Target, a DUF1922 domain-containing protein from Archaea: MVEYYVITCPYCGEYLACKVGARTKTCTLCGRRFEVRKARILRKVRDGREASIIIRYLKAKKAGISEQLYGKGGSEHHV

Starting nanobody, numbered sequentially along the chain: QVQLVESGGGSAQPGGSLRLSCAVSGSISRLKGMGWFRQAPGKQRELVARIFPEDGEINYADSVKGRFTISRDNGWNTVYLQSNSLKPEDSAVYYCNVHSVSSSSGEHYFYWGQGTQVTVSS

Backbone model:
């Protein structure tokens, strides 16, 4: 049974999970509250554990790309 | 170079108050948000309060609504958190956070302070 979405925050691009059917989500990074229908849905997954695994992978991939483009260190940022 | 320095933390009794301040130094391109997160031992970092300059929106965690008030100075050089009716559950390290967007590349940046401890006796 598919139960969660992996989405991106429409304001800052952070990767988030929400339950299928949730109307709103508050971004854990930028703090914006938004309607889920306004967010880009990347994937639907069977449970919250799978969502967490995918999110950790996506964040690690993004951090690796950022390091390659801009070097090590500096501020936390999103592309 | 952007730096954030929190102050105003310390110990309080239940029902007491603390006023946190975050001084922001350096150049911020395009300020998208300022606010406070907190993290208690063994827990995930959570939003406390955030103000968004572009539309004036303010978002509070449900656990602090009616007790905490976020504010800032005119120049957006300092953000404040007035923390009233403190409870033991409010004990955490409080982090100031600033969100900006580069005017040249459109990249998003999040800046974090080192944190200030708030301890409310049980």

All structures and binding effects here are computed rather than measured, and they may be mistaken.

## Mutant 1: position 52

With F52->I in the binder's CDR2, predicted binding is weaker. An aromatic ring gives way to a smaller, branched side chain. Neither version settles into a reliable placement on the target, so contacts cannot explain the difference, and the starting nanobody remains the parent sequence.

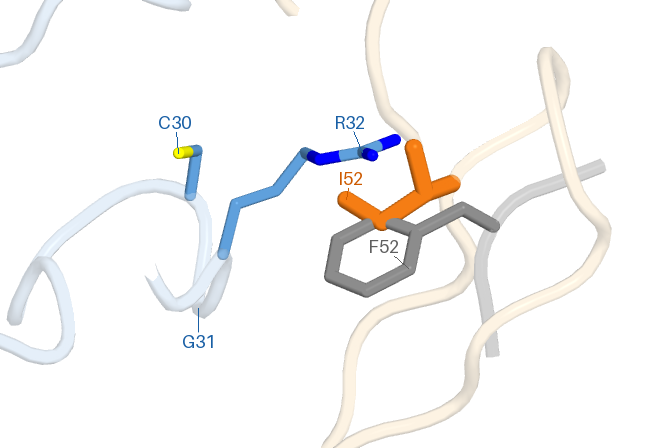
F52->I beside target C30, G31 and R32, with the old side chain gray, the new one orange and target residues blue. Dashes in these pictures mark polar contacts in a single prediction; the description keeps to bonds found in a majority of the models.

## Mutant 2: position 104

S104->R in CDR3 leaves predicted affinity about the same. The arginine adds length and positive charge but finds no lasting partner on the target. The parent sequence stays as it is.

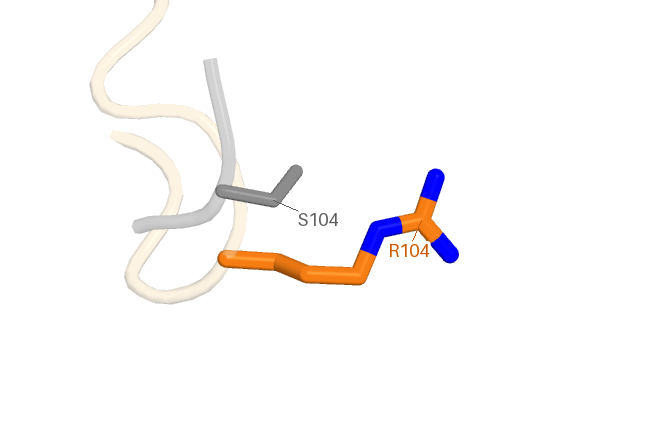
S104->R, with no target residue near enough to be drawn.

## Mutant 3: positions 29, 104 and 105

For S29->F/S104->R/S105->G, the modelled interaction gets weaker. CDR1 acquires an aromatic ring and CDR3 a flexible glycine, but there is still no dependable complex to interpret. Since S104->R alone makes little difference, suspicion falls on the other substitutions or on the combination.

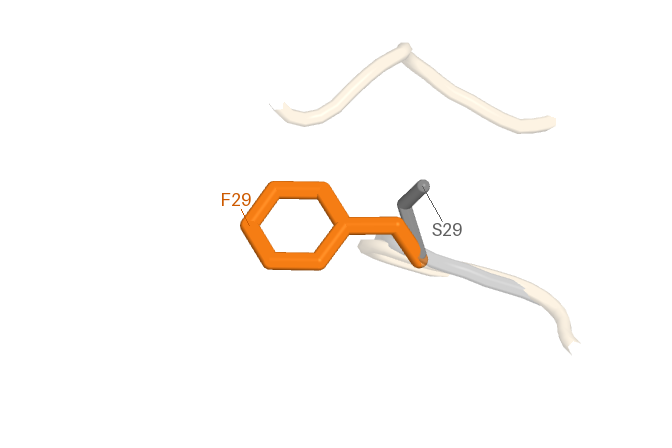
S29->F, with the old binder superimposed on the new pose and no target residue within drawing range.

## Mutant 4: positions 99, 104 and 109

H99->W/S104->R/Y109->I, all in CDR3, brings a large predicted gain. The binder now has a defined placement. Its W99 rests against target Y11, C12, C30 and R32, while I109 lies against E76 and H78 on a target strand. R104 again has no consistent partner.

The broad indole plausibly covers the cysteine-containing loops better than histidine, and branched isoleucine suits strand-like backbones. These two are the likely contributors, though their effects cannot be separated. All three substitutions enter the parent sequence.

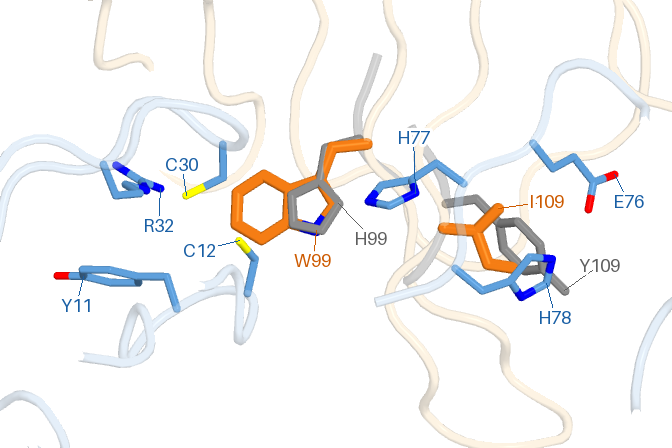
H99->W and Y109->I with target Y11, C12, C30, R32 and E76 to H78.

## Mutant 5: positions 107, 108 and 110

Predicted affinity falls sharply with E107->Y/H108->Q/F110->L. In the parent sequence, E107 hydrogen-bonds to target Y70, H108 touches target C12, and F110 nestles among target C12, L29, C30, H77 and V79. The backbones of H108 and F110 also pair with target V79 and H77, respectively, like neighbouring strands in a sheet.

The mutant has no trustworthy placement. Removing the rings at 108 and 110 may undermine that pairing, but no single substitution can be blamed.

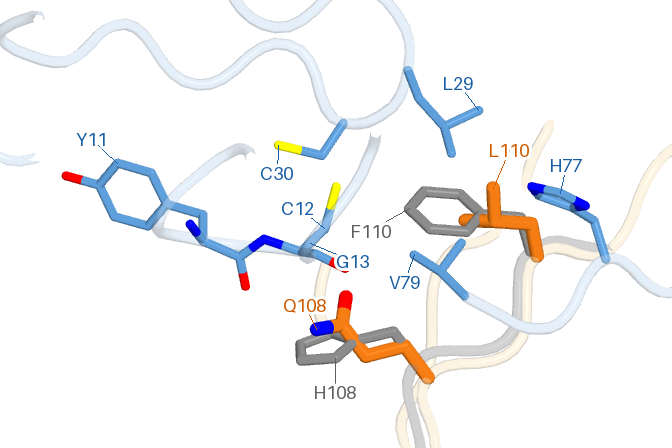
F110->L and H108->Q superimposed on the earlier pose, near target C12, L29, C30, H77 and V79.

## Mutant 6: positions 55, 109 and 111

D55->M/I109->L/Y111->N is predicted to be very harmful, and the complex becomes uncertain. In the parent sequence, D55 of CDR2 forms a salt bridge with target R32, which neutral methionine cannot replace. Leucine changes the branching of the side chain facing target E76 and H78, and asparagine removes the ring lying against E76. Any of these could contribute.

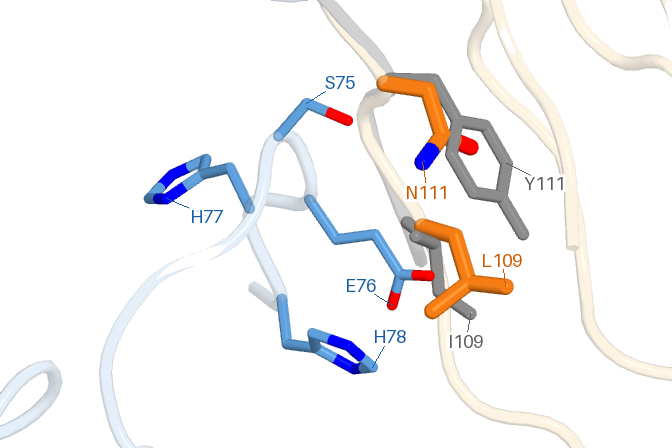
I109->L and Y111->N overlaid on the earlier pose, beside target S75 to H78.

## Mutant 7: position 50

R50->Y in CDR2 makes predicted binding much weaker. The binder's arginine lies against target C30 and hydrogen-bonds to the backbone of L29 and C30. Its flexible arm and multiple donors suit exposed backbone carbonyls. A rigid tyrosine probably cannot reproduce this arrangement, and the mutant has no reliable placement.

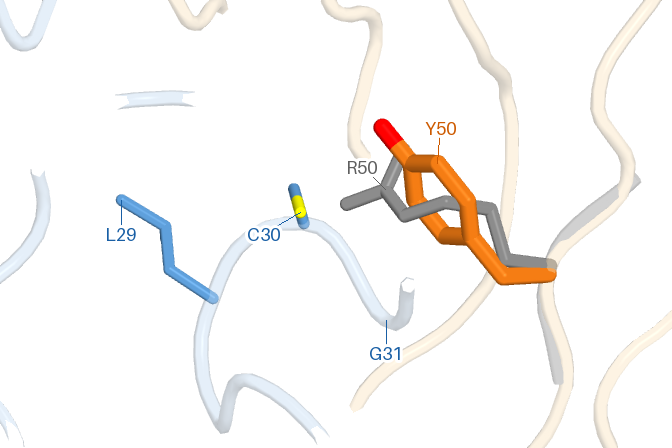
R50->Y overlaid on the earlier pose, next to target L29, C30 and G31.

## Mutant 8: position 59

With N59->H in CDR2, the modelled interaction gets stronger. Asparagine hydrogen-bonds to the backbone of target G31, whereas histidine rests against that residue. Glycine leaves its backbone exposed, so a flat ring may gain more by covering it than the hydrogen bond provides. H59 joins the parent sequence.

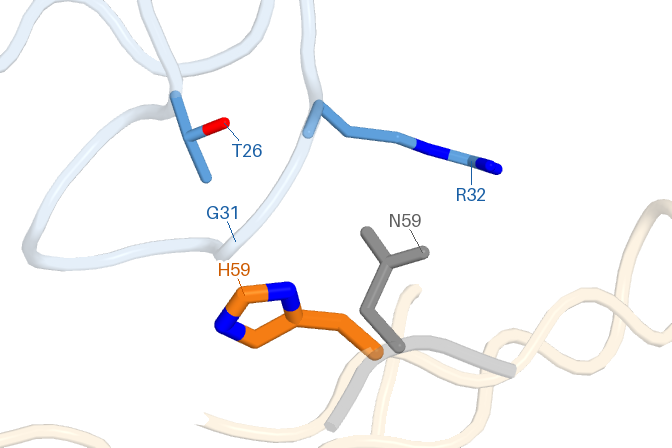
N59->H with target T26, G31 and R32.

## Mutant 9: position 110

F110->E causes a large predicted loss, and the binder can no longer be placed with confidence. Its phenylalanine occupies a largely nonpolar patch formed by target C12, L29, C30, H77 and V79. Glutamate would remove the ring and bring a charge into that patch, which is probably costly.

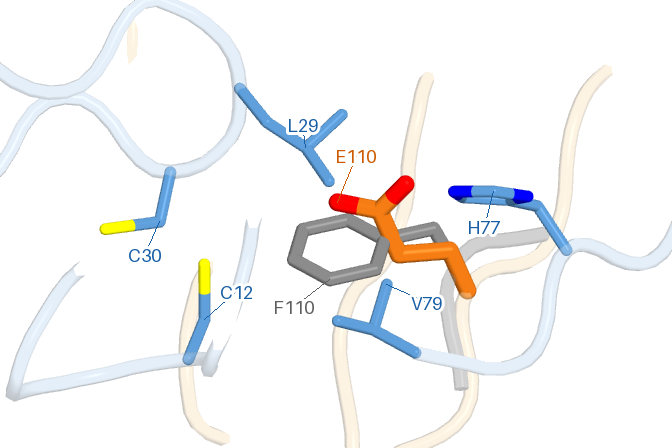
F110->E superimposed on the earlier pose, among target C12, L29, C30, H77 and V79.

## Mutant 10: position 108

Predicted affinity drops steeply with H108->W. The binder's histidine touches target C12 while its backbone pairs with target V79, and the mutant yields no dependable complex. Tryptophan may be too bulky here. Given the result with glutamine in mutant 5, histidine's particular shape may matter, although that mutant has other substitutions too.

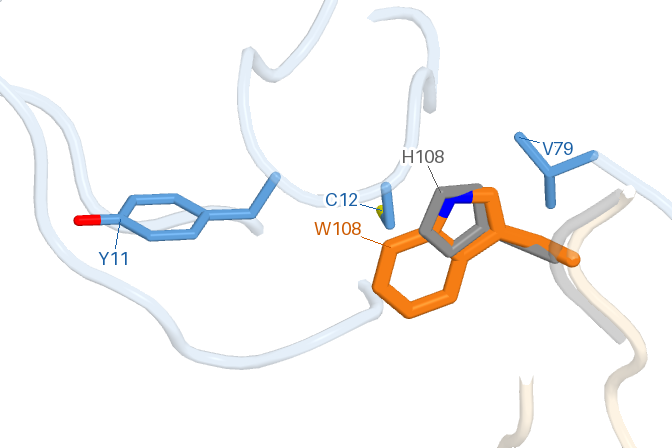
H108->W overlaid on the earlier pose, near target Y11, C12 and V79.

## Mutant 11: position 107

E107->W is predicted to be helpful. Glutamate reaches only target Y70, touching it and forming a hydrogen bond. Tryptophan spreads across target K62, I65, L69 and Y70 in the helical region, as well as H78 and V79. Binder S105 now supplies a hydrogen bond to Y70.

The gain probably comes from covering this greasy surface while Y70 keeps a polar partner. W107 is carried into the parent sequence.

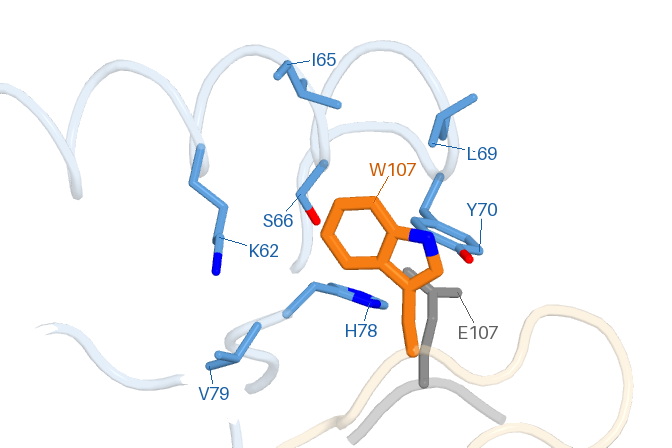
E107->W with target K62, I65, S66, L69, Y70, H78 and V79.

## Mutant 12: positions 99, 105 and 109

The modelled interaction gets much weaker with W99->Y/S105->N/I109->T. Y99 still touches target C12 and C30, but exchanges packing against Y11 for a hydrogen bond to its backbone. N105 preserves the hydrogen bond to target Y70. T109 keeps target E76 but loses H78.

Nearby, binder W107 loses target I65 and V79, and binder H108 no longer pairs with the V79 backbone. Smaller, more polar side chains at 99 and 109 may loosen the whole loop, though their individual effects are unresolved.

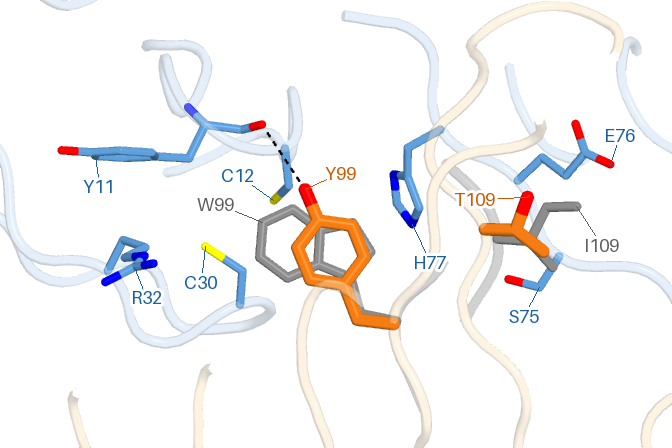
W99->Y and I109->T with target Y11, C12, C30, R32 and S75 to H77.

## Mutant 13: positions 99, 107 and 109

W99->H/W107->E/I109->Y restores the starting residues at these positions, and predicted binding is far weaker. H99 only grazes target C12 and C30. E107 hydrogen-bonds to target Y70 and touches H77, but gives up tryptophan's broad coverage. Y109 meets target H77 instead of E76 and H78.

Binder H108 now pairs with the backbone of target H78 rather than V79, suggesting that the strands have slipped out of register. The hydrogen bonds from binder R50 to target L29 and binder S105 to target Y70 also disappear. Together, the replaced side chains seem to keep CDR3 aligned.

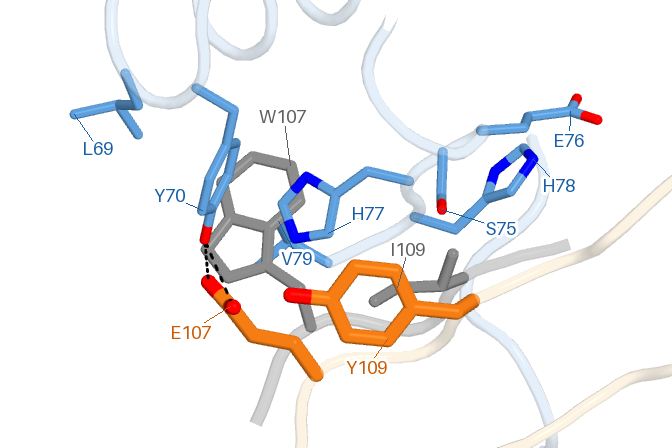
W107->E and I109->Y with target L69, Y70 and S75 to V79.

## Mutant 14: position 57

E57->R in CDR2 gives a large predicted loss and leaves the binder's placement uncertain. The glutamate only brushes target R32, so lost contact explains little. Charge repulsion is more plausible, since the new arginine would sit near R32 and could disturb its salt bridge with binder D55.

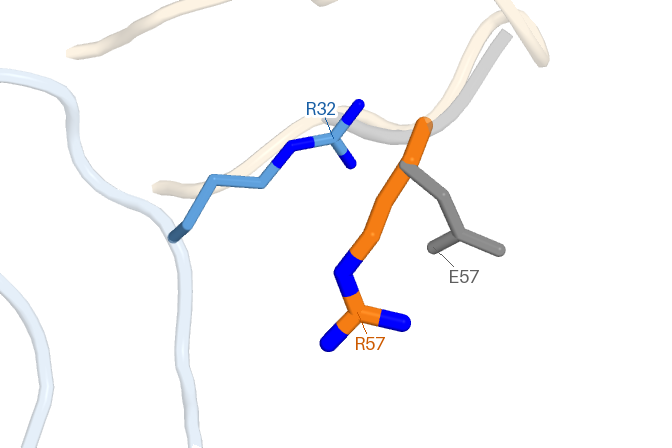
E57->R superimposed on the earlier pose, beside target R32.

## Mutant 15: position 50

With R50->M, predicted affinity falls a long way and no reliable complex emerges. Methionine is long and flexible, but cannot donate arginine's hydrogen bonds to the backbone of target L29 and C30. Together with the tyrosine result, this suggests that the position needs both reach and well-placed donors.

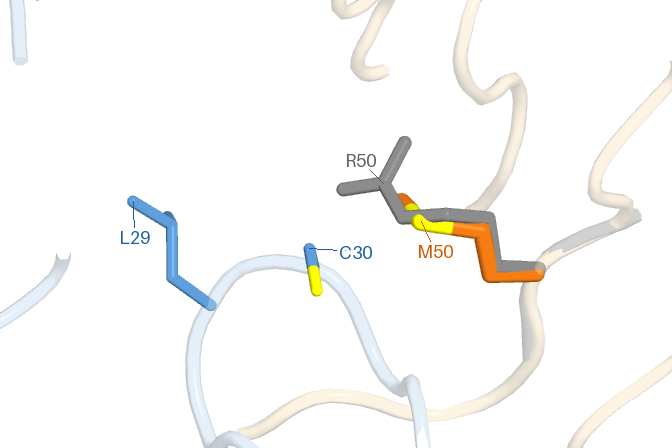
R50->M overlaid on the earlier pose, next to target L29 and C30.

## Mutant 16: positions 52, 108 and 109

F52->S/H108->T/I109->L makes the modelled interaction far weaker, with no well-defined placement. Serine removes the ring covering target C30, G31 and R32. Threonine shortens the side chain touching target C12 and V79, and leucine reshapes the one against target E76 and H78. The loss cannot be assigned to any one of them.

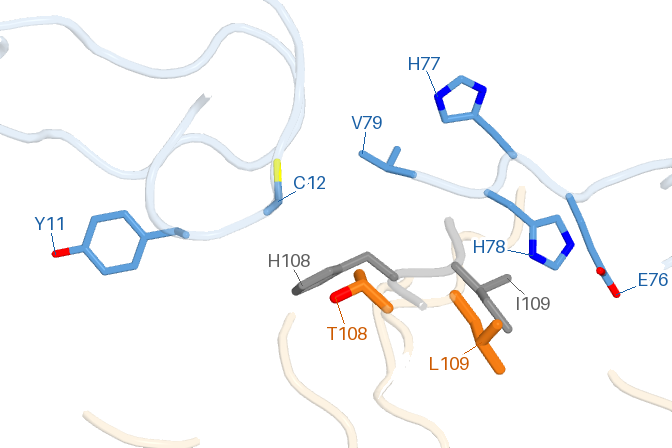
H108->T and I109->L superimposed on the earlier pose, near target Y11, C12 and E76 to V79.

## What the target wants

The best design is mutant 11, which carries N59->H/H99->W/S104->R/E107->W/Y109->I. Its predicted binding is far stronger than that of the starting nanobody, and its interface is modelled with confidence.

Final sequence: QVQLVESGGGSAQPGGSLRLSCAVSGSISRLKGMGWFRQAPGKQRELVARIFPEDGEIHYADSVKGRFTISRDNGWNTVYLQSNSLKPEDSAVYYCNVWSVSSRSGWHIFYWGQGTQVTVSS

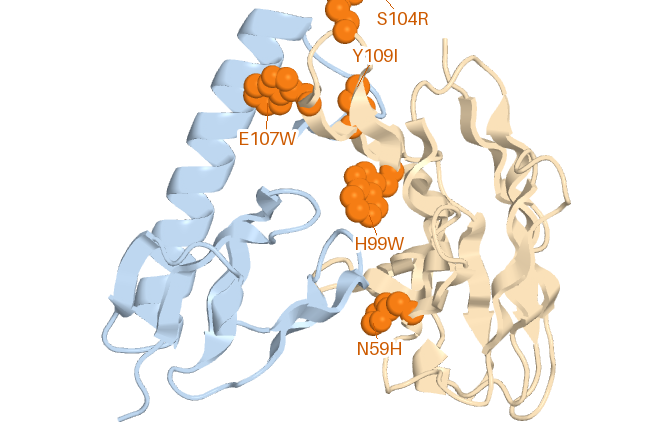
The final complex, with the target pale blue, the binder pale orange and side chains that differ from the start as orange spheres.

The predictions favor a CDR3 that pairs with the target's terminal strand, through backbone hydrogen bonds from binder H108, F110 and framework W112 to target V79, H77 and S75. They favor large aromatics around that strand: binder W99 and F110 over the cysteine-containing loops, and W107 against the helical surface. Compact H108 and branched, nonpolar I109 fit between them, while R104 has no evident role.

In CDR2, the predictions favor R50 donating hydrogen bonds to the backbone of target L29 and C30, flat rings at 52 and 59 over target G31, and acidic residues at 55 and 57 near target R32. They argue against charge at 110, extra bulk at 108, replacing R50, positive charge at 57, and jointly making 99 and 109 smaller and more polar.